# Interface replacements in a minibinder against a DUF4279 protein

The target is a DUF4279 domain-containing protein from Thiothrix.

Target sequence: MKIHPYLNTDLDLVAGRDLTLLVRALEASGLYSLHAGVGDDGNWYATLEVNEVADEALHLHQPELTIVVILDAIEALDASARAIWDACTTKTLDIGYQCGGLRSRNGLTNPTLTRLTALGMDVTISLYPCEPDNIAESVPQPL

Starting minibinder: EPVVRVETREEARELANGFVPRAKIRYFAPSGRRFIIVVLRRSDGTVLAVASPDDEDGPDSPVVVSVSENVTVPEAVRALRRSPAFRELVR

Folding the sequences together gives this model.
């Protein structure tokens, strides 16, 4: 039986500079990278999540708990990693939901929104079809 | 025709060098396990679809990579999901 439509929250990064040091620093703070590399378009890309075990313990029904972990990791960056963070042209949280289940209501509090704004972050919501075996496609936003 | 093979996580990261991510797709296996499929494209028309466990963080952990030419994202995902390697991964 499906309980809640909230799935996960990803951190998506795009920069015109090498992201390696930033990604390593975020991983040292407990994030997990799904992809990190350079594209032949001249941009560097990274996608990170909170480690699955920790994420299950914290976020069963609320994206904000996962977002707070991500924000803590970013705010812990040293000056050199923070400079790379500030240089990113995309700094997006992608909040994923599976449609068609029980009603779900998730919000972000004013203190969390203040932290997101201070870090120059955007929020995107991805809605996936209610059929778990079907492909739910999420396309990164074009620049 | 797509070439599908098992790689390590580190090998897949090396293969993806030069590629631009096009899609990020979640797969929920009947076993209850969760996986991520990332689809990436290079300007020469090469398309990678990489399937890995949602909690994979070790460089030697197995992932499944599909390499195709000039296919759409849905086509790349279909080729990956039909492969024996993917079916074994998500078992």
């Amino acid at each position: 039986m499906k309980i809640h439509p909230y799935l996960n929250t990803d951190l998506d990064l795009v920069a015109g500079r090498d992201l390696t040091l930033l990604v390593r620093a975020l991983e040292a703070s407990g994030l997990y990278s799904l992809h990190a590399g350079v594209g032949d378009d001249g941009n560097w890309y990274a996608t990170l999540e909170v480690n699955e075990v920790a994420d299950e313990a914290l976020h069963l029904h609320q994206p904000e708990l996962t977002i707070v972990v991500i924000l803590d990791a970013i705010e812990a960056l040293d000056a050199s990693a923070r400079a790379i963070w500030d240089a990113c042209t995309t700094k997006t949280l992608d909040i994923g939901y599976q449609c068609g289940g029980l009603r779900s209501r998730n919000g972000l509090t004013n203190p969390t929104l203040t932290r997101l704004t201070a870090l120059g972050m955007d929020v995107t919501i991805s809605l996936y079809p209610c059929e778990p075996d079907n492909i739910a496609e999420s396309v990164p936003q074009p620049l | 025709e797509p070439v599908v093979r098992v790689e390590t996580r580190e090998e897949a990261r090396e293969l993806a060098n030069g590629f631009v991510p096009r899609a990020k797709i979640r797969y929920f296996a009947p076993s209850g396990r969760r996986f991520i499929i990332v689809v990436l494209r290079r300007s020469d028309g090469t398309v990678l679809a990489v399937a890995s466990p949602d909690d994979e963080d070790g460089p030697d952990s197995p992932v499944v990579v599909s390499v195709s030419e000039n296919v759409t994202v849905p086509e790349a995902v279909r080729a990956l999901r039909r492969s024996p390697a993917f079916r074994e991964l998500v078992r």

Every structure and binding outcome described here comes from prediction, and none has been measured.

## Contacts around target Asp40 and Tyr32

The first step replaces two binder loop residues, Phe19 to Tyr and Ser43 to Asn. Phe19 only grazes target Val38 and Gly39, whereas Ser43 hydrogen-bonds to target Asp40 through both backbone and side chain. The variant scores far below the start, which remains the working design. It has no reliable bound pose. Asparagine may be too long to reproduce the serine's hydrogen bonding, or the added tyrosine hydroxyl may be poorly accommodated.

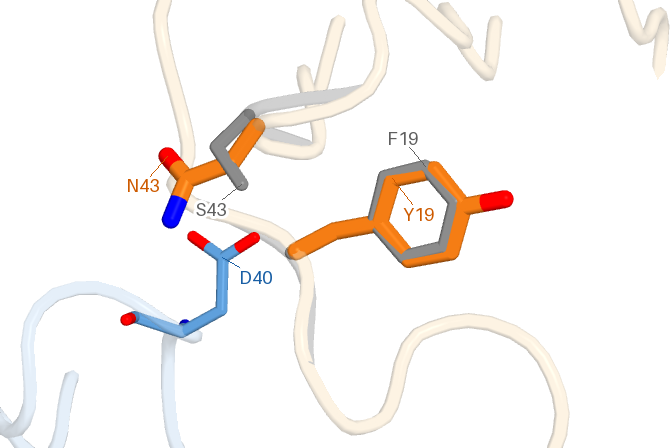
Ser43 to Asn and Phe19 to Tyr are overlaid on the earlier pose, with old side chains in gray, new ones in orange and target Asp40 in blue. In every panel, a dashed line is a polar contact in that particular model; only those that persist from model to model count as bonds in the text.

Ile25 to Val and Arg42 to Ser shorten two binder strand residues that lightly touch target Ile135 and Asp40, respectively. The pair is predicted to be harmful and is dropped. The binder cannot be placed with confidence, and such faint original contacts do not explain why.

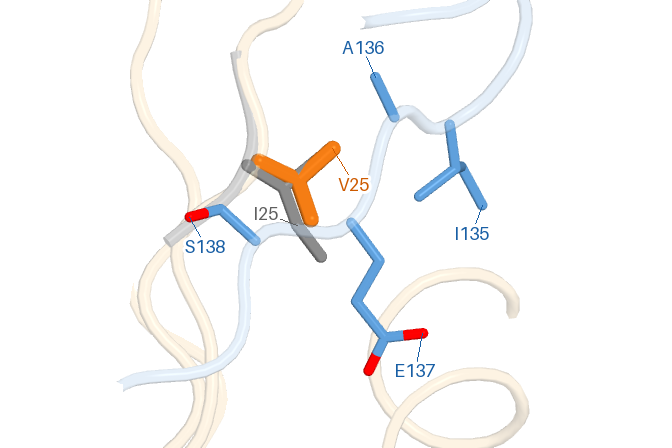
Ile25 to Val is superimposed on the earlier pose beside target Ile135, Ala136, Glu137 and Ser138.

In the binder's helices, Arg9 to Lys is combined with Val77 to Phe. Arg9 lies against target Tyr32 and hydrogen-bonds to it, while Val77 just reaches target Ile135. This variant scores below the working design. No dependable complex emerges, perhaps because lysine has a shorter reach or because the phenyl ring crowds its surroundings.

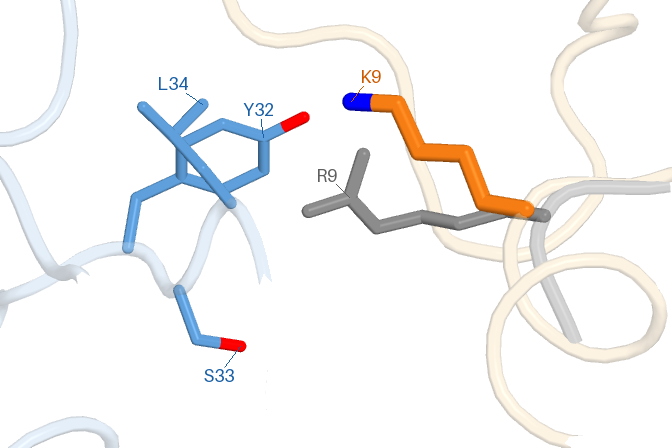
Arg9 to Lys is laid onto the earlier pose near target Tyr32, Ser33 and Leu34.

The next step pairs Arg9 to Lys with Glu56 to Ser. Both original residues hydrogen-bond to target Tyr32, the loop residue Glu56 through its backbone. The combination is predicted to be harmless but offers no gain, so it is not kept. Binder Lys9 preserves the Tyr32 contacts and adds a hydrogen bond to the backbone of target Ser33, while binder Ser56 retains its backbone bond. This tolerance suggests that Val77 to Phe is the likelier liability in the preceding step.

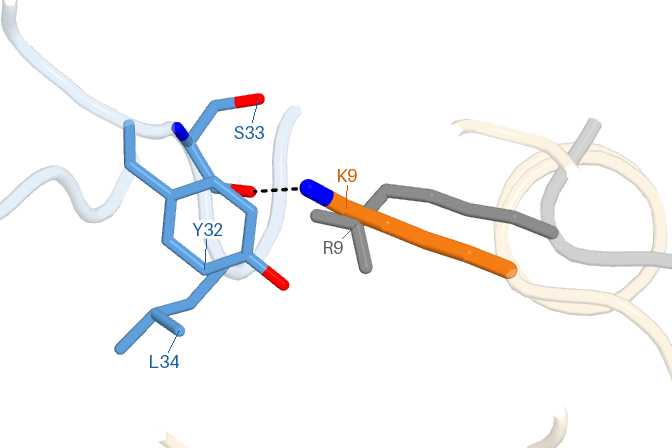
Arg9 to Lys is shown with target Tyr32, Ser33 and Leu34.

## The binder's second strand and nearby loops

Arg22 to Gln and Lys24 to Arg both fall in the binder's second strand. Arg22 has no lasting target contact, but Lys24 rests on target Asp10 and forms salt bridges with Asp10, Asp12 and Asp94. The result scores far below the working design, with no credible pose. Since arginine keeps the charge at position 24, the aspartate cluster may require lysine's compact ammonium group, although the charge lost at position 22 could also matter.

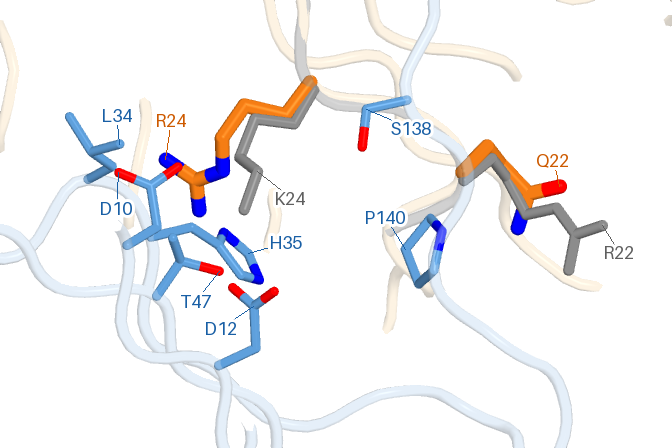
Lys24 to Arg and Arg22 to Gln are overlaid on the earlier pose, with target residues including Asp10, Asp12, His35 and Thr47.

Two loop replacements follow, Gly18 to Ser and Asp54 to Pro. Binder Gly18 makes backbone-to-backbone hydrogen bonds with target Val38 and Asp40, and binder Asp54 sits near the like charge of target Glu49. The variant scores about level with the working design and is not adopted. Ser18 keeps the backbone bonds, and Pro54 makes no consistent contact. Elsewhere, binder Arg26 and Arg42 settle against target Tyr128 and Asp40, respectively. In this pairing, removing the repulsion without supplying a new interaction seems to achieve little.

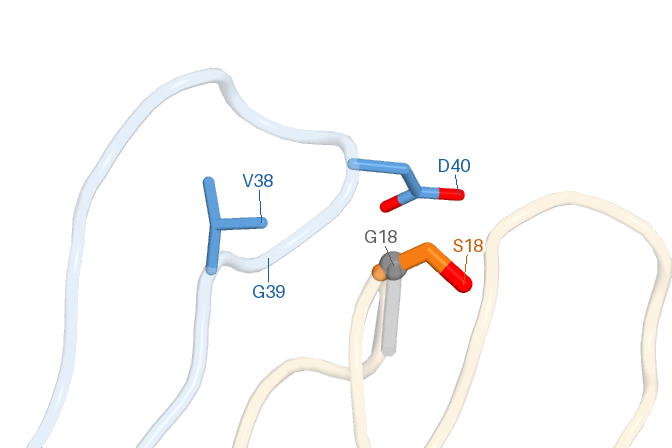
Gly18 to Ser appears beside target Val38, Gly39 and Asp40.

Pro21 to Met and Ile36 to Tyr enlarge binder residues that pack against target Tyr45 and Leu34, respectively. Together they are predicted to be harmful, leaving the binding mode uncertain. These hydrophobic contacts may have little room for larger groups, and proline's rigidity may help to set the start of the strand.

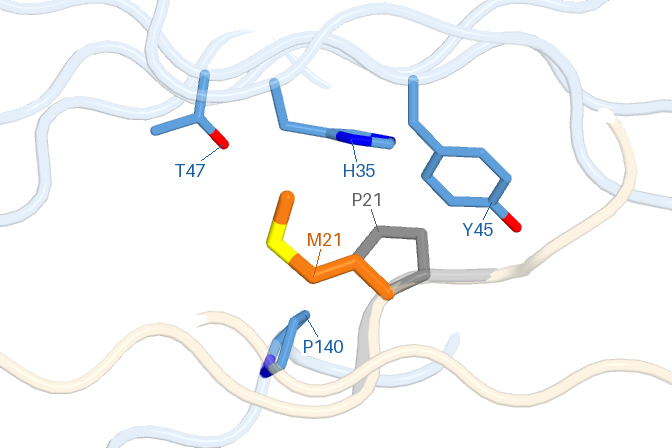
Pro21 to Met is placed on the earlier pose among target His35, Tyr45, Thr47 and Pro140.

The following step joins Ala23 to Leu with Phe28 to His. Binder Ala23 has no regular partner on the target, while Phe28 leans on target Leu7. This design scores far below the working design and yields no trustworthy pose. The more polar histidine may pack less well against leucine, or the extra bulk at position 23 may obstruct the strand's approach.

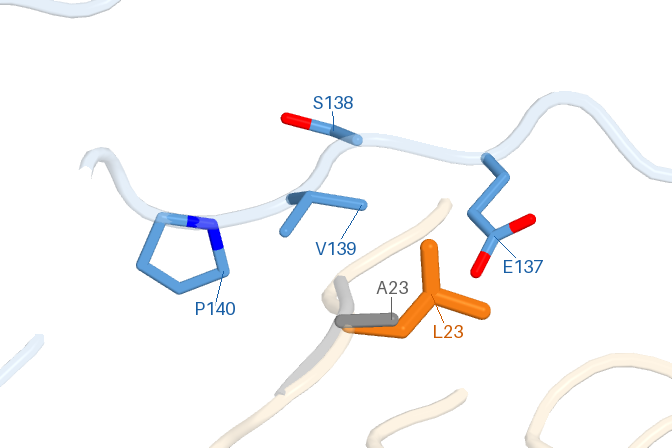
Ala23 to Leu is superimposed on the earlier pose near target Glu137, Ser138, Val139 and Pro140.

Phe28 to Arg is then combined with Asp57 to Pro, altering the binder's contact with target Leu7 and a loop residue that rests on target Tyr32. The predicted effect is strongly harmful, and the complex is poorly defined. Proline may distort the loop, or arginine may not suit the interface as it stands, but the step cannot assign the loss to either.

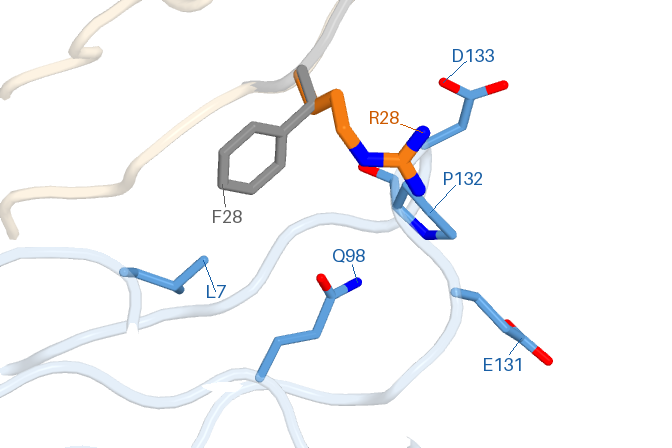
Phe28 to Arg is laid onto the earlier pose with target Leu7, Gln98, Glu131, Pro132 and Asp133.

Arg13 to Glu reverses the charge of a binder helix residue that hydrogen-bonds to the side chain and backbone of target Ser33, and Ala23 to Lys lengthens the noncontacting alanine. The pair scores far below the working design, without a reliable placement. Glutamate cannot donate hydrogen bonds as arginine does, which may account for the loss. Both variants that enlarge position 23 also fare badly, so space there may be limited.

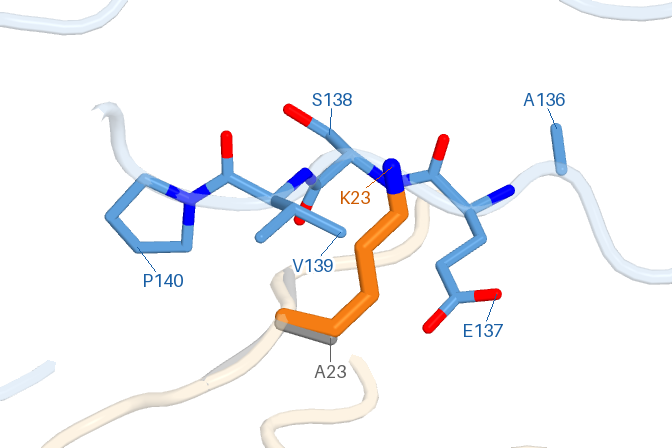
Ala23 to Lys is overlaid on the earlier pose alongside target Ala136 through Pro140.

Lys24 to Leu and Arg26 to Lys alter the binder's basic pair. Lys24 engages the target's aspartate cluster, while Arg26 lies on target Asn8 and forms salt bridges with Asp10 and Glu49. The replacements are predicted to be harmful, and no convincing pose results. Leucine cannot form salt bridges and lysine lacks arginine's broad hydrogen-bonding group, so a poorer match to this acidic surface is plausible.

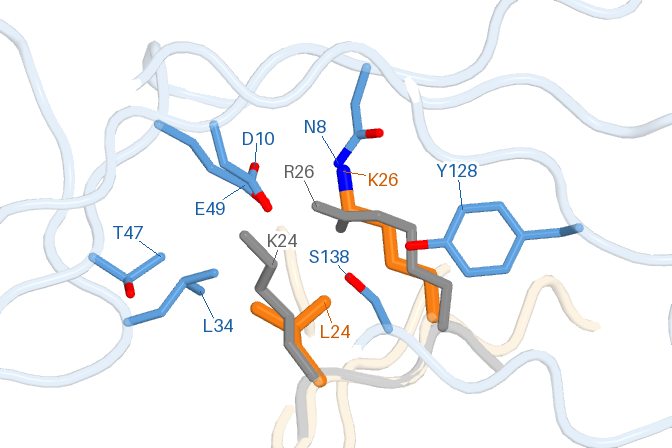
Lys24 to Leu and Arg26 to Lys are set on the earlier pose, with target residues including Asn8, Asp10, Glu49 and Tyr128.

Phe19 to Leu and Val20 to Tyr change adjacent binder residues, the former skimming target Val38 and Gly39 and the latter nestled against target Asp41 and Tyr45. This variant scores far below the working design, which is still the starting sequence. Its bound position is unresolved. Tyrosine may overfill the valine site, though Phe19 has now been replaced in two poor variants and could be supporting the binder's own fold.

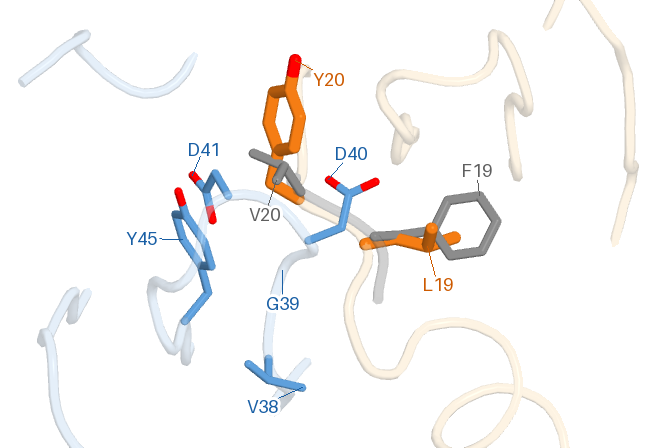
Val20 to Tyr and Phe19 to Leu are superimposed on the earlier pose near target Val38 through Asp41 and Tyr45.

## The surface around target Glu49 and Leu7

The next step makes the replacements Asp54 to Arg and Asp57 to Ala. Binder Asp54 is the acid close to target Glu49, and binder Asp57 lies against target Tyr32. The variant scores far above the working design and takes its place. Arg54 forms salt bridges with target Glu49 and Asp55, packs against Asn8 and Glu52, hydrogen-bonds to the Val50 backbone and pairs backbone to backbone with Glu52. Binder Ala57 still touches target Tyr32. Binder Arg26 exchanges its salt bridge to target Glu49 for one to Asp94, also bonding to the Asp94 backbone and resting on Gly96. Turning repulsion into attraction probably explains much of the gain, although removing the second acid may contribute.

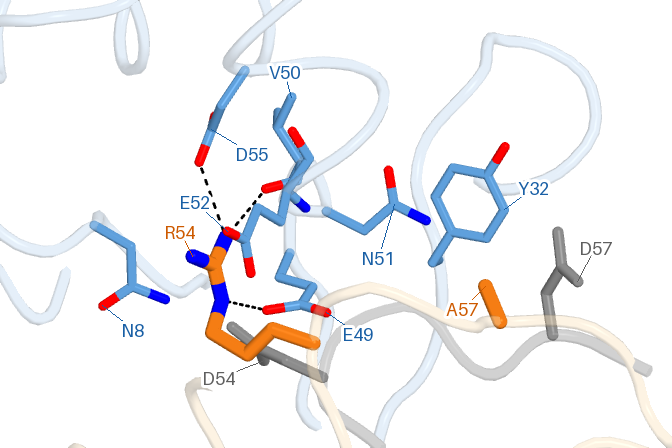
Asp54 to Arg and Asp57 to Ala are shown with target Asn8, Tyr32, Glu49 through Glu52 and Asp55.

On this background, Phe28 to Arg is paired with Val38 to Leu. Binder Phe28 now only brushes target Gln98 and Asn134, and binder Val38 has no persistent target contact. The step is predicted to be helpful, and both replacements are carried forward. Arg28 packs against target Ile3 and Leu7 and hydrogen-bonds to the backbones of His4 and Tyr6, while binder Leu38 reaches target His35. The pose shifts, costing binder Arg54 its bonds to target Val50 and Asp55. Arginine seems to suit the target's N-terminal segment by offering both an aliphatic stem and hydrogen-bond donors. Its earlier poor showing may therefore reflect the accompanying proline or the different background.

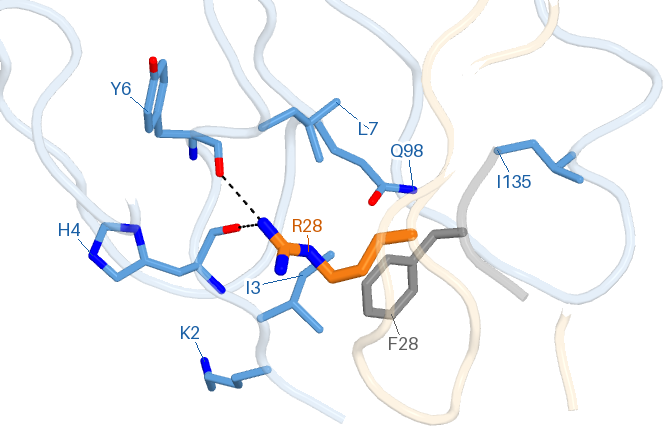
Phe28 to Arg is drawn with target residues including Ile3, His4, Tyr6 and Leu7.

Ser52 to Ile and Ala57 to Tyr enlarge a binder strand residue in marginal contact with target Leu34 and the loop residue on target Tyr32. Scoring above its parent, this variant becomes the working design. Tyr57 packs against target Tyr32 and Asn51 and hydrogen-bonds to Glu49, whereas Ile52 remains peripheral. Binder Arg9 gains a hydrogen bond to the backbone of target Leu34, and binder Leu38 leaves target His35. The contacts point to tyrosine's ring and hydroxyl as a likely benefit, but isoleucine could also stabilize its strand.

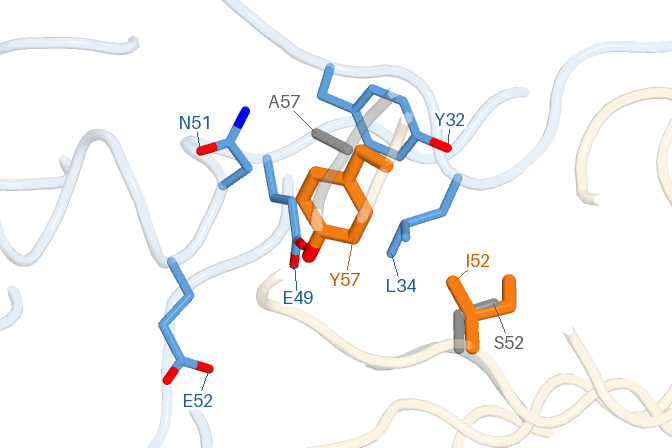
Ala57 to Tyr and Ser52 to Ile appear with target Tyr32, Leu34, Glu49, Asn51 and Glu52.

## Contacts at target Leu34 and Glu131

Leu38 to Phe and Arg81 to Trp introduce aromatic rings into the binder. In the working design, Leu38 rests on target Leu34 and Arg81 forms a salt bridge with target Glu131. The pair is predicted to be neutral and is not retained. Phe38 covers target Leu34, His35 and Thr47, and Trp81 trades the salt bridge for packing against target Pro132 and Ile135. Binder Arg28 gains contacts with target Leu7 and Gln98, while binder Arg9, Arg13 and Arg26 lose contacts with target Leu34, Tyr32 and Gly96, respectively. The gains and losses appear to cancel.

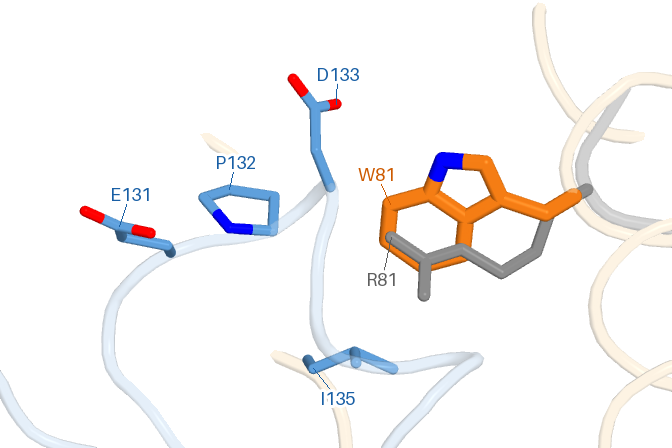
Arg81 to Trp is shown beside target Glu131, Pro132, Asp133 and Ile135.

## The interface as a whole

The best design carries Phe28 to Arg, Val38 to Leu, Ser52 to Ile, Asp54 to Arg and Asp57 to Tyr. It scores far above the start, and its interface is predicted with confidence.

Final sequence: EPVVRVETREEARELANGFVPRAKIRYRAPSGRRFIILVLRRSDGTVLAVAIPRDEYGPDSPVVVSVSENVTVPEAVRALRRSPAFRELVR

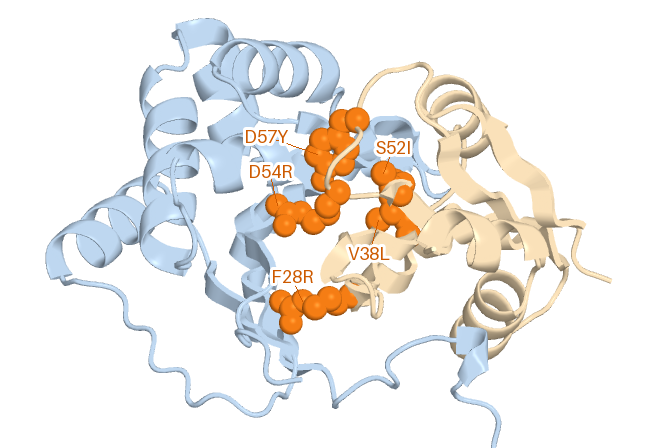
The final complex is shown with the target in pale blue, the binder in pale orange and the side chains that differ from the start as orange spheres.

The predictions favor a binder that meets this target's acidic surface with well-placed positive charges: Lys24 at target Asp10, Asp12 and Asp94, Arg26 at target Asp10 and Asp94, and Arg54 at target Glu49 and Glu52. Around these, they favor side chains that reach hydrogen-bonding partners, with Arg28 at the target's N-terminal backbone, Tyr57 spanning target Tyr32 and Glu49, and Arg9 and Arg13 along target Tyr32 to Leu34. Lysine also appears acceptable at position 9. Modest nonpolar residues supply the packing, with binder Val20 and Pro21 on target Tyr45 and binder Ile36 and Leu38 on target Leu34, while binder Ser43 and the backbone at position 18 hold target Asp40.

The predictions argue against acidic residues at binder positions 13 and 54, disturbing Lys24 or Arg26, and added bulk at positions 20, 21, 23, 36 and 77. Variants that replace Phe19 or Ser43, shorten Ile25 and Arg42, or introduce His28 or Pro57 also fare poorly. Because every replacement is made alongside another, these cautions apply more firmly to the pairs tested than to any single residue.